# Reading an Antibody Interface, One Substitution at a Time

The target has only one tyrosine, and it lies in the binding site. It offers an aromatic ring and a hydroxyl group, so a binder can meet it through size or through polarity. What should a binder place around it?

The target is a tail assembly chaperone E/41/14-like protein from Rhizobiaceae, and the binder is an antibody Fv. Every structure and every effect on binding described here comes from a structure prediction model, not from a laboratory test.

Target sequence: MTTIKLSTPVEHSGVTYSEISFDDPTVGDLAAADLVKGETHQMLAVLSSMSGVPIPALKKIKAKEFAKFSKAIDLGNEPEPTTGE

Starting design, the first parent: VH: QVQLVQSGAEVKKPGASVKVSCKASGYILSNHIIHWVRQAPGQRLEWMGWIQWLNGQTRYSQKFQDRVTITRDTSTTTAYMELSSLRSEDTAVYYCALTRGDLGPGKSTIWGQGTMVTVSS VL: DIVMTQSPDSLAVSLGERATINCKSSQSLYYDDDNIYYLAWYQQKPGQPPNLLIYWAVLQASGVPDRFSGSGSGTDFTLTISSLQAEDVAVYYCHQSYDEPFTFGGGTKVEIK

Predicted structure:
């Protein structure tokens, strides 16, 4: 499980999201990408399936912070931390 | 892993109130939402409302909003549902359910074991 | 409120045969931008909370046997059990998480014929 804190919280349907937890991805979560078209929307579907956070809420995240989420999916291959002692 | 443990069964008379507790074991995230859902014997599940763990904000089903109060106590990691002015139709199993977003119960939902509330004269 | 209507109310199926359960919503559960239907299927056995089988109309939840599948679009959805097993005797509910109040279908009791 990976938790990512948002420097800019987002709000959807009266719920404030300041952090989002992602389960370790399963093949079922990855299959969510087959429901949608476009690389970004496919990633949003997978992230939504892994987190329980609705896609409309994920769409409100600033693009800079969104890059953290794409690495969380890619980190399914377990890359080592590279910086920031 | 989070588990939800609910308070025990209750028997009430019409006109009384009941307060059901739902204690979480494990880490509760700020974006966690606790839903309350009930099921009368032989009937469908019925969503009553939710509370956001972070700030205590609530949303109630219009059907229950005059009679239901959902609260939480962060020091004991416990949510509560209080239903007032009980009627025989309120006889049901009451469930709490934990989600990580503003969708209703679905994927990644953790359910409590249920609390039977019986309302009889 | 979005009304969820299931049919049939009860269903008796021989072991190993196909069970088909229908659910109709009073409005579309489709989120236009994402091509997602916010419809789920639950299995419930006596004295237990509901157990998720299918989410977003078609995706199997983790640990759900392959014999369970969901289909449908718009307002019409189907749960299929391709080869009924003894442990599949339960009540099945559809559920929408598209809009509050989140609502459930009336249930379909599945029994062995």

Numbering runs sequentially along each chain. The tyrosine is Tyr17, on a strand near Val15. Around it lie acidic residues, Asp23 and Asp29, and a helical patch that includes Leu35 and Ser49. In the starting model the heavy-chain covers the strands and acids, while the light-chain covers much of the helical patch.

## Heavy-chain p.Asp102Gly / light-chain p.Asp34Ser/p.Ser97Gly

What happens when CDR-H3 gives up an acidic side chain, while CDR-L1 and CDR-L3 also receive smaller residues?

Prediction: this variant is predicted to bind better than the starting design, and it becomes the parent. Heavy-chain Asp102 hydrogen-bonds to the target's His12, Ser13 and Tyr17. Gly102 loses those bonds but forms a backbone-to-backbone one with Gly52, while the backbone of neighboring Gly101 now bonds to Tyr17. Light-chain Ser34 keeps only slight contact near Ile55, and position 97 touches nothing before or after. One inference is that the smaller glycine lets the loop's backbone come closer.

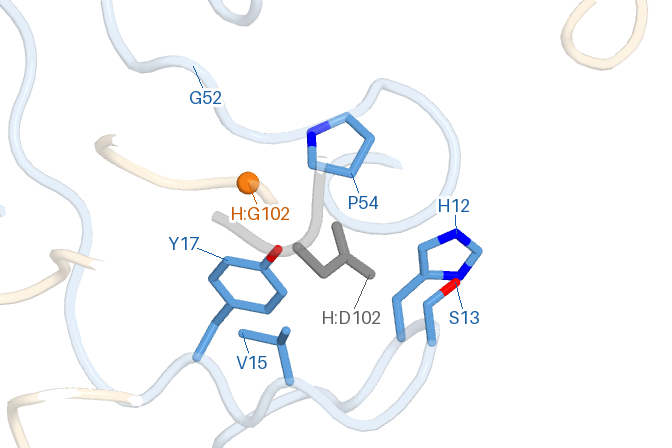
Heavy-chain p.Asp102Gly, old side chain gray and new one orange, with the target's His12, Ser13, Val15, Tyr17, Gly52 and Pro54 in blue. Each close-up shows one of several predicted models, with close polar atoms joined by dashes; the discussion ignores those that don't recur across predictions.

## Heavy-chain p.Leu103Phe/p.Lys107Thr

Can CDR-H3 trade leucine for a larger aromatic residue, and lysine for a short, uncharged one?

Prediction: the variant is predicted to bind more weakly, so the parent stays. Leu103 rests against the target's Val15, whereas Phe103 has no steady contact. Lys107 forms a salt bridge with Asp29, and Thr107 reaches nothing. The backbone bonds from Gly101 and Gly102 also disappear. Threonine carries no charge to offer Asp29, a likely part of the loss, though the two substitutions are not separated.

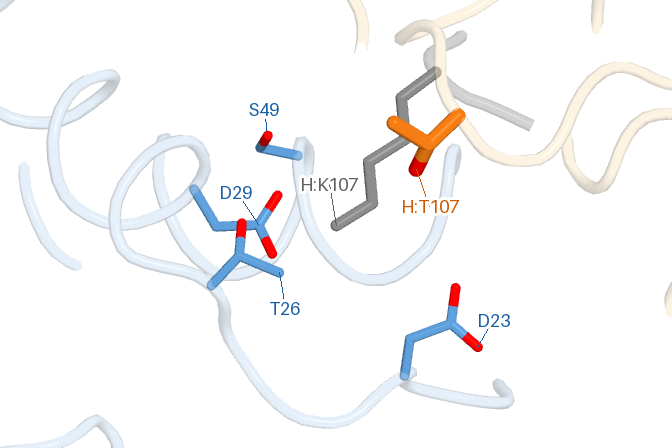
Heavy-chain p.Lys107Thr, with the target's Asp23, Thr26, Asp29 and Ser49.

## Heavy-chain p.Gln52Leu/p.Lys107Gln / light-chain p.Tyr38Val

Suppose position 107 stays long and polar but loses its charge, while CDR-H2 and CDR-L1 become more greasy. Is that enough?

Prediction: no, this variant is predicted to bind far worse than the parent, which is kept. Gln107 swaps the Asp29 salt bridge for a hydrogen bond to the backbone of Ser48. Leu52 loses the bond that Gln52 makes to the backbone of Thr16, and Val38 drops a faint contact near Pro54 and Ile55. An inference: leucine's nonpolar side chain cannot replace glutamine's hydrogen bond. How much each substitution costs is unknown.

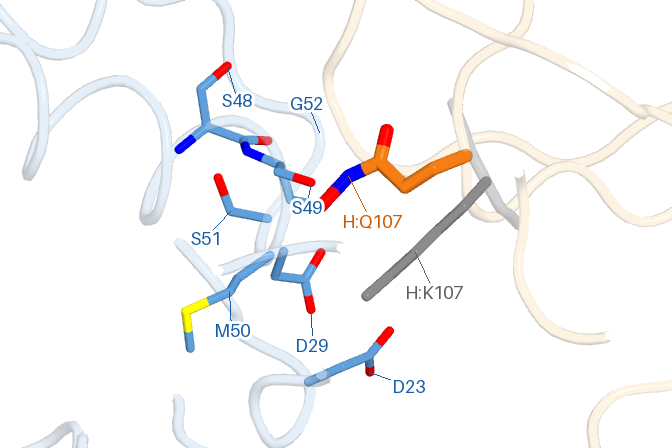
Heavy-chain p.Lys107Gln, with the target's Asp23, Asp29, Ser48, Ser49, Met50, Ser51 and Gly52.

## Heavy-chain p.Gly101Tyr/p.Gly102Arg

Two neighboring glycines in CDR-H3 have no side chains. Should large ones fill the space?

Prediction: the filled-in variant is predicted to bind far more weakly, and the parent remains. Tyr101 does gain a hydrogen bond to the target's His12 and rests against Pro54, but Arg102 makes only marginal contact with His12 and Ser13. Both glycine backbone bonds, to Tyr17 and Gly52, are gone, as is Leu103's contact with Val15. The likely problem is bulk: large side chains may hold this stretch away from the target.

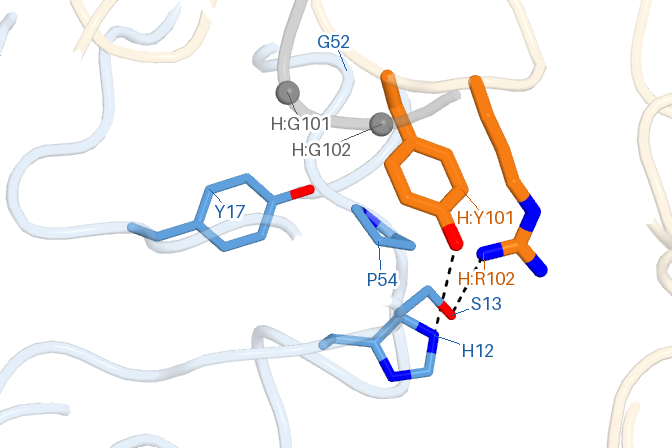
Heavy-chain p.Gly101Tyr/p.Gly102Arg, the old binder laid onto the new pose, with the target's His12, Ser13, Tyr17, Gly52 and Pro54.

## Heavy-chain p.Ile28Thr/p.Ser30Asp / light-chain p.Leu59Ile

What if CDR-H1 becomes more polar and gains an acid, while a CDR-L2 leucine changes to its isomer?

Prediction: the variant is predicted to bind more tightly and becomes the new parent. The contacts at the changed positions hardly account for this. Heavy-chain residue 28 touches nothing in either form, Asp30 keeps the hydrogen bond to the target's Ser21, and light-chain Ile59 has less contact with Leu35 than Leu59 had. Elsewhere, heavy-chain Lys107 gains a hydrogen bond to the backbone of Ser49 and contact with Met50, while Arg100 loses its bond to the backbone of Ser21.

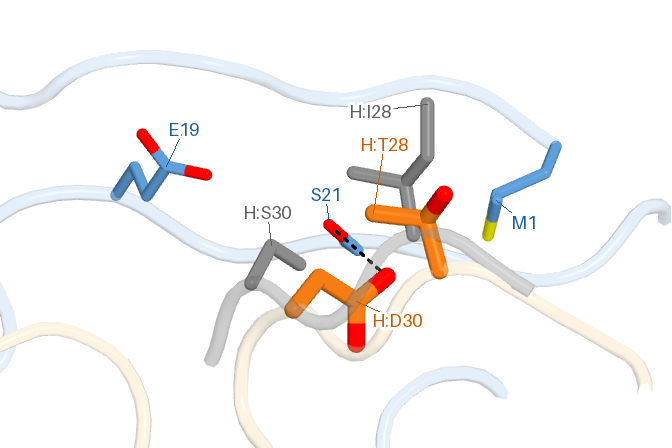
Heavy-chain p.Ser30Asp/p.Ile28Thr, with the target's Met1, Glu19 and Ser21.

## Heavy-chain p.Leu103Pro/p.Pro105Met / light-chain p.Ile59Leu

Now proline leaves one CDR-H3 position and appears at another, while light-chain residue 59 returns to leucine. Does the interface hold?

Prediction: it is predicted to bind far worse, and the parent stands. Yet Pro103 still meets Val15, Met105 is as free of contact as Pro105, and Leu59 gains contact with the target's Ala32 and Leu35. Small losses appear elsewhere: Lys107 leaves Met50, and light-chain Trp56 leaves Leu35. These contacts do not explain so large a drop.

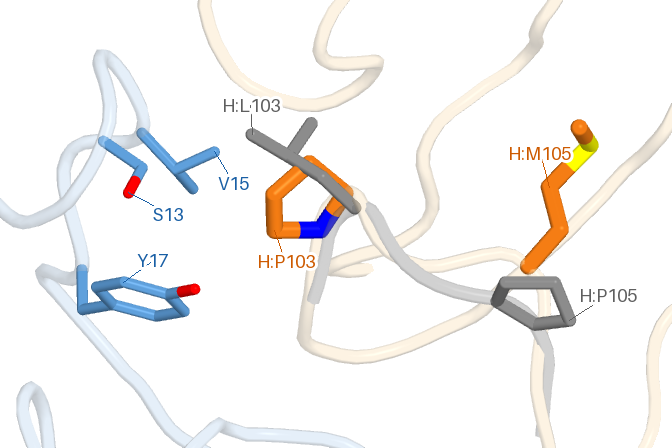
Heavy-chain p.Leu103Pro/p.Pro105Met, with the target's Ser13, Val15 and Tyr17.

## Heavy-chain p.Trp50Tyr/p.Leu54Ile / light-chain p.Tyr31His

All three replacements here, two in CDR-H2 and one in CDR-L1, resemble the originals. Is resemblance enough?

Prediction: this variant is predicted to bind far more weakly than the parent, which carries on. Trp50 lies against the target's Gly14 and Val15, but Tyr50 keeps only Val15. Light-chain His31 keeps Pro56 and loses His12, while heavy-chain Ile54 still meets Glu19. An inference is that the smaller rings at positions 50 and 31 cover less of the target. The share of each remains open.

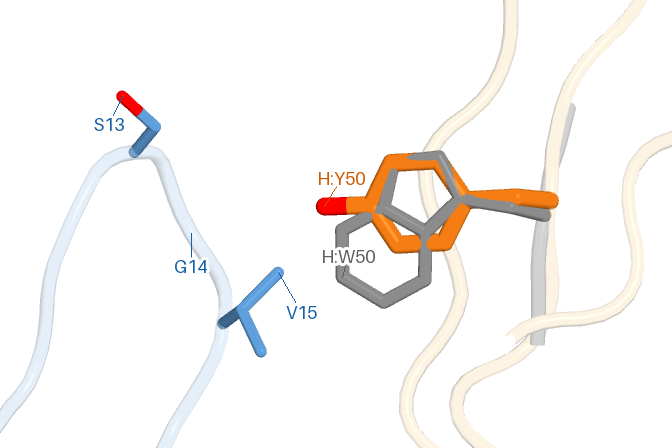
Heavy-chain p.Trp50Tyr, with the target's Ser13, Gly14 and Val15.

## Light-chain p.Tyr30Arg/p.Ile59Leu

Could the light-chain profit from a positive charge in CDR-L1, with leucine again at position 59 of CDR-L2?

Prediction: the pair is predicted to bind worse, so the parent is unchanged. Neither Tyr30 nor Arg30 reaches the target, and Leu59 once more gains Ala32 and Leu35. The losses lie elsewhere: heavy-chain Gln57 no longer bonds to Thr16, Lys107 loses the backbone of Ser49, and light-chain Tyr31 leaves His12. Those losses fit the result, but the contacts do not show which substitution causes them.

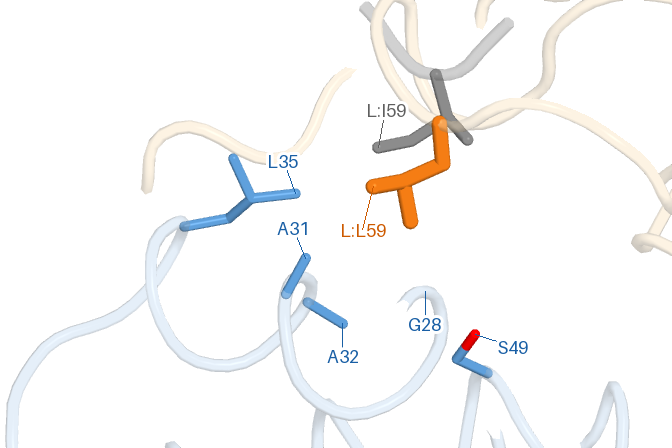
Light-chain p.Ile59Leu, with the target's Gly28, Ala31, Ala32, Leu35 and Ser49.

## Heavy-chain p.Asp30Pro/p.Asn55Thr/p.Arg59Lys

How much does the parent depend on its polar groups in CDR-H1 and CDR-H2?

Prediction: the variant is predicted to bind more weakly, and the parent is retained. Asp30 hydrogen-bonds to the target's Ser21, whereas Pro30 rests against Glu19. Lys59 keeps arginine's charge but loses its bond to the backbone of Ser13, and Thr55 gives up a faint touch on Thr16. Proline's nonpolar side chain cannot restore the bond to Ser21, which may be part of the cost.

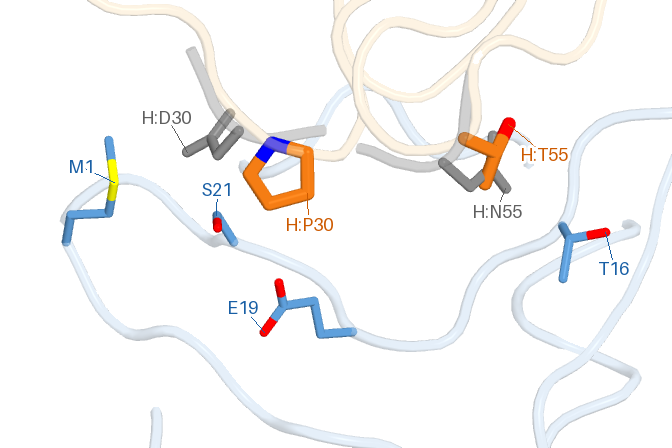
Heavy-chain p.Asp30Pro/p.Asn55Thr, with the target's Met1, Thr16, Glu19 and Ser21.

## Heavy-chain p.Gly102Ser/p.Leu103Ser/p.Lys107Arg

Can CDR-H3 accept two small serines if position 107 keeps its positive charge?

Prediction: it is predicted to bind far worse, leaving the parent in place. Ser102 keeps the backbone bond to Gly52 and even adds a side-chain one. Arg107 keeps its salt bridges with Asp23 and Asp29, but loses the backbone of Ser49 and contact with Met50. Ser103 scarcely meets Val15. Serine is smaller and more polar than leucine, so it probably suits that valine poorly.

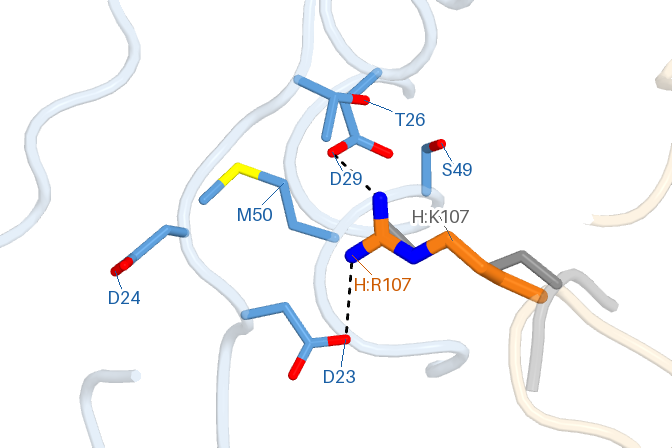
Heavy-chain p.Lys107Arg, with the target's Asp23, Asp24, Thr26, Asp29, Ser49 and Met50.

## Heavy-chain p.Asn31Pro / light-chain p.Asn35Tyr

What follows if two asparagines go, one to proline in CDR-H1 and one to tyrosine in CDR-L1?

Prediction: the variant is predicted to bind better, and it takes over as the parent. Its contacts give a mixed account. Asn31 hydrogen-bonds to the backbone of the target's Glu19, while Pro31 instead rests against Ser21. Light-chain Tyr35 touches Leu35 and Val36 as lightly as Asn35 did. Arg100 regains its bond to the backbone of Ser21, but Asp30 loses its own bond to Ser21 and now sits near the like-charged Glu19. The gain is not clearly explained.

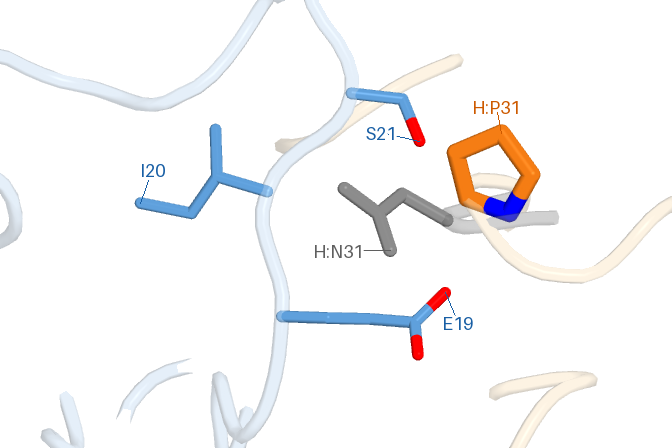
Heavy-chain p.Asn31Pro, with the target's Glu19, Ile20 and Ser21.

## Heavy-chain p.Pro105Met / light-chain p.Tyr35Asn/p.Ile59Leu

Do the light-chain's earlier residues, Asn35 and Leu59, work beside a methionine in CDR-H3?

Prediction: together they are predicted to bind far more weakly, and the parent holds. Leu59 gains the target's Ala32 and Leu35, and light-chain Tyr55 gains a hydrogen bond to Ser49. Against that, heavy-chain Gln57 loses Thr16, Leu54 loses Glu19, and the backbone of Gly101 loses Tyr17. Met105 itself touches nothing. Extra light-chain contact evidently does not offset the losses on the heavy-chain side.

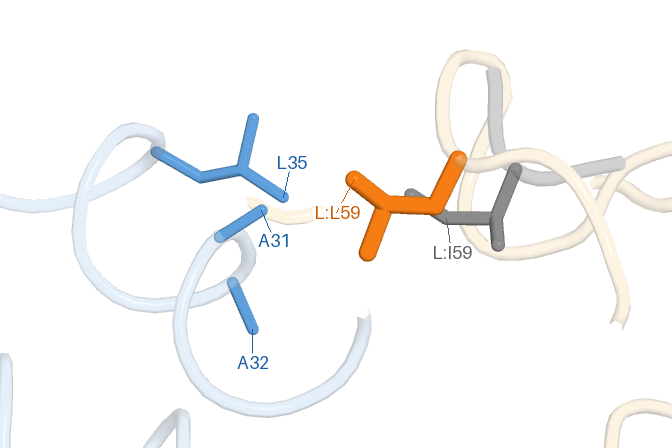
Light-chain p.Ile59Leu, with the target's Ala31, Ala32 and Leu35.

## Heavy-chain p.Leu103Arg / light-chain p.Tyr31Leu/p.Tyr35Ile

What if CDR-H3 gains a charge while CDR-L1 exchanges two aromatic rings for aliphatic chains?

Prediction: this variant is predicted to bind far worse than the parent, which is kept. Arg103 gains a hydrogen bond to the target's Ser13 and still touches Val15. Light-chain Ile35 meets Leu35 more firmly, but Leu31 loses His12 while keeping Pro56. One plausible cost is arginine's charge beside nonpolar Val15, though the other two changes may matter as much.

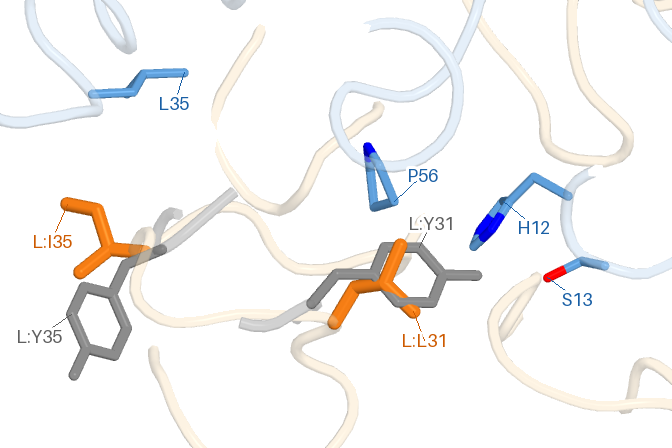
Light-chain p.Tyr31Leu/p.Tyr35Ile, with the target's His12, Ser13, Leu35 and Pro56.

## Heavy-chain p.Leu103Pro / light-chain p.Tyr35Asn/p.Ile59Leu

Does proline at heavy-chain position 103 fare differently when Pro105 is left alone?

Prediction: the variant is still predicted to bind far more weakly, and the parent stays. Pro103 keeps Val15, Asn35 forms a backbone-to-backbone bond with the target's Leu35, and Leu59 gains Ala32 and Leu35. Meanwhile the Gly101 backbone loses Tyr17, and Lys107 loses the backbone of Ser49. Those two losses may contribute, but they seem modest beside the size of the drop.

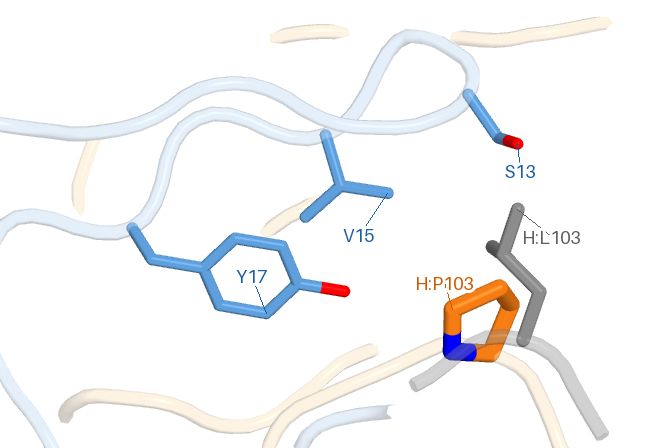
Heavy-chain p.Leu103Pro, with the target's Ser13, Val15 and Tyr17.

## Heavy-chain p.Pro105Met / light-chain p.Asp32Glu/p.Tyr35Asn

Aspartate and glutamate carry the same charge. Are they interchangeable in CDR-L1, here alongside Met105 and Asn35?

Prediction: the combination is predicted to bind far worse, so the parent is not replaced. Light-chain Asp32 forms a salt bridge with the target's Lys59, and Glu32 has no steady contact. Asn35 gains a backbone bond to Leu35, yet heavy-chain Lys107 loses its salt bridge with Asp23. Glutamate is longer than aspartate, so the length of the side chain may matter as well as its charge.

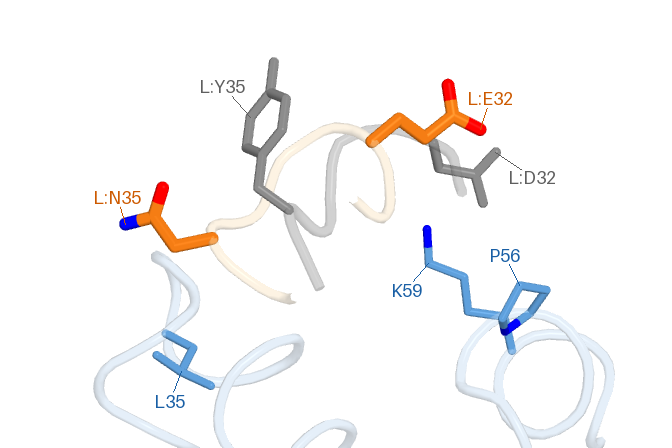
Light-chain p.Tyr35Asn/p.Asp32Glu, with the target's Leu35, Pro56 and Lys59.

## The final design

The best design overall is the parent that carries heavy-chain Pro31 and light-chain Tyr35, along with the earlier accepted substitutions. It is predicted to bind far more tightly than the starting design.

Final design: VH: QVQLVQSGAEVKKPGASVKVSCKASGYTLDPHIIHWVRQAPGQRLEWMGWIQWLNGQTRYSQKFQDRVTITRDTSTTTAYMELSSLRSEDTAVYYCALTRGGLGPGKSTIWGQGTMVTVSS VL: DIVMTQSPDSLAVSLGERATINCKSSQSLYYDDSYIYYLAWYQQKPGQPPNLLIYWAVIQASGVPDRFSGSGSGTDFTLTISSLQAEDVAVYYCHQGYDEPFTFGGGTKVEIK

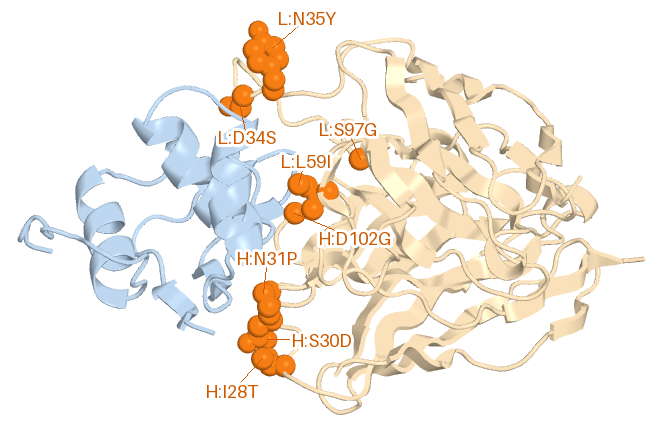
The whole final complex, target pale blue and binder pale orange, with side chains that differ from the start shown as orange spheres.

## What this target wants from a binder

Which positions carry the interface? In heavy-chain CDR-H3, the predictions favor glycine at 101 and 102, whose backbones bond to the target's Tyr17 and Gly52. They favor leucine at 103 against Val15: phenylalanine, proline, serine and arginine all appear in weaker variants. At 107 they favor lysine, facing Asp23 and Asp29. Threonine and glutamine lose the charge, and arginine keeps it without rescuing its variant. Pro105 is best left alone, though its contacts do not say why.

In CDR-H2, Trp50 suits Gly14 and Val15, while Gln52 and Arg59 supply hydrogen bonds to the strand's backbone. In light-chain CDR-L1, an aromatic Tyr31 spans His12 and Pro56, and a short acid at 32 pairs with Lys59.

What should be avoided? The predictions speak against bulk at the two glycines, polar or charged replacements for Leu103, and the loss of positive charge at 107. They also warn against counting contacts alone: light-chain Leu59 touches more of the target than Ile59, yet every variant that restores it is predicted to bind worse.

Nearly all of these lessons come from substitutions made together, so the share of each position remains uncertain.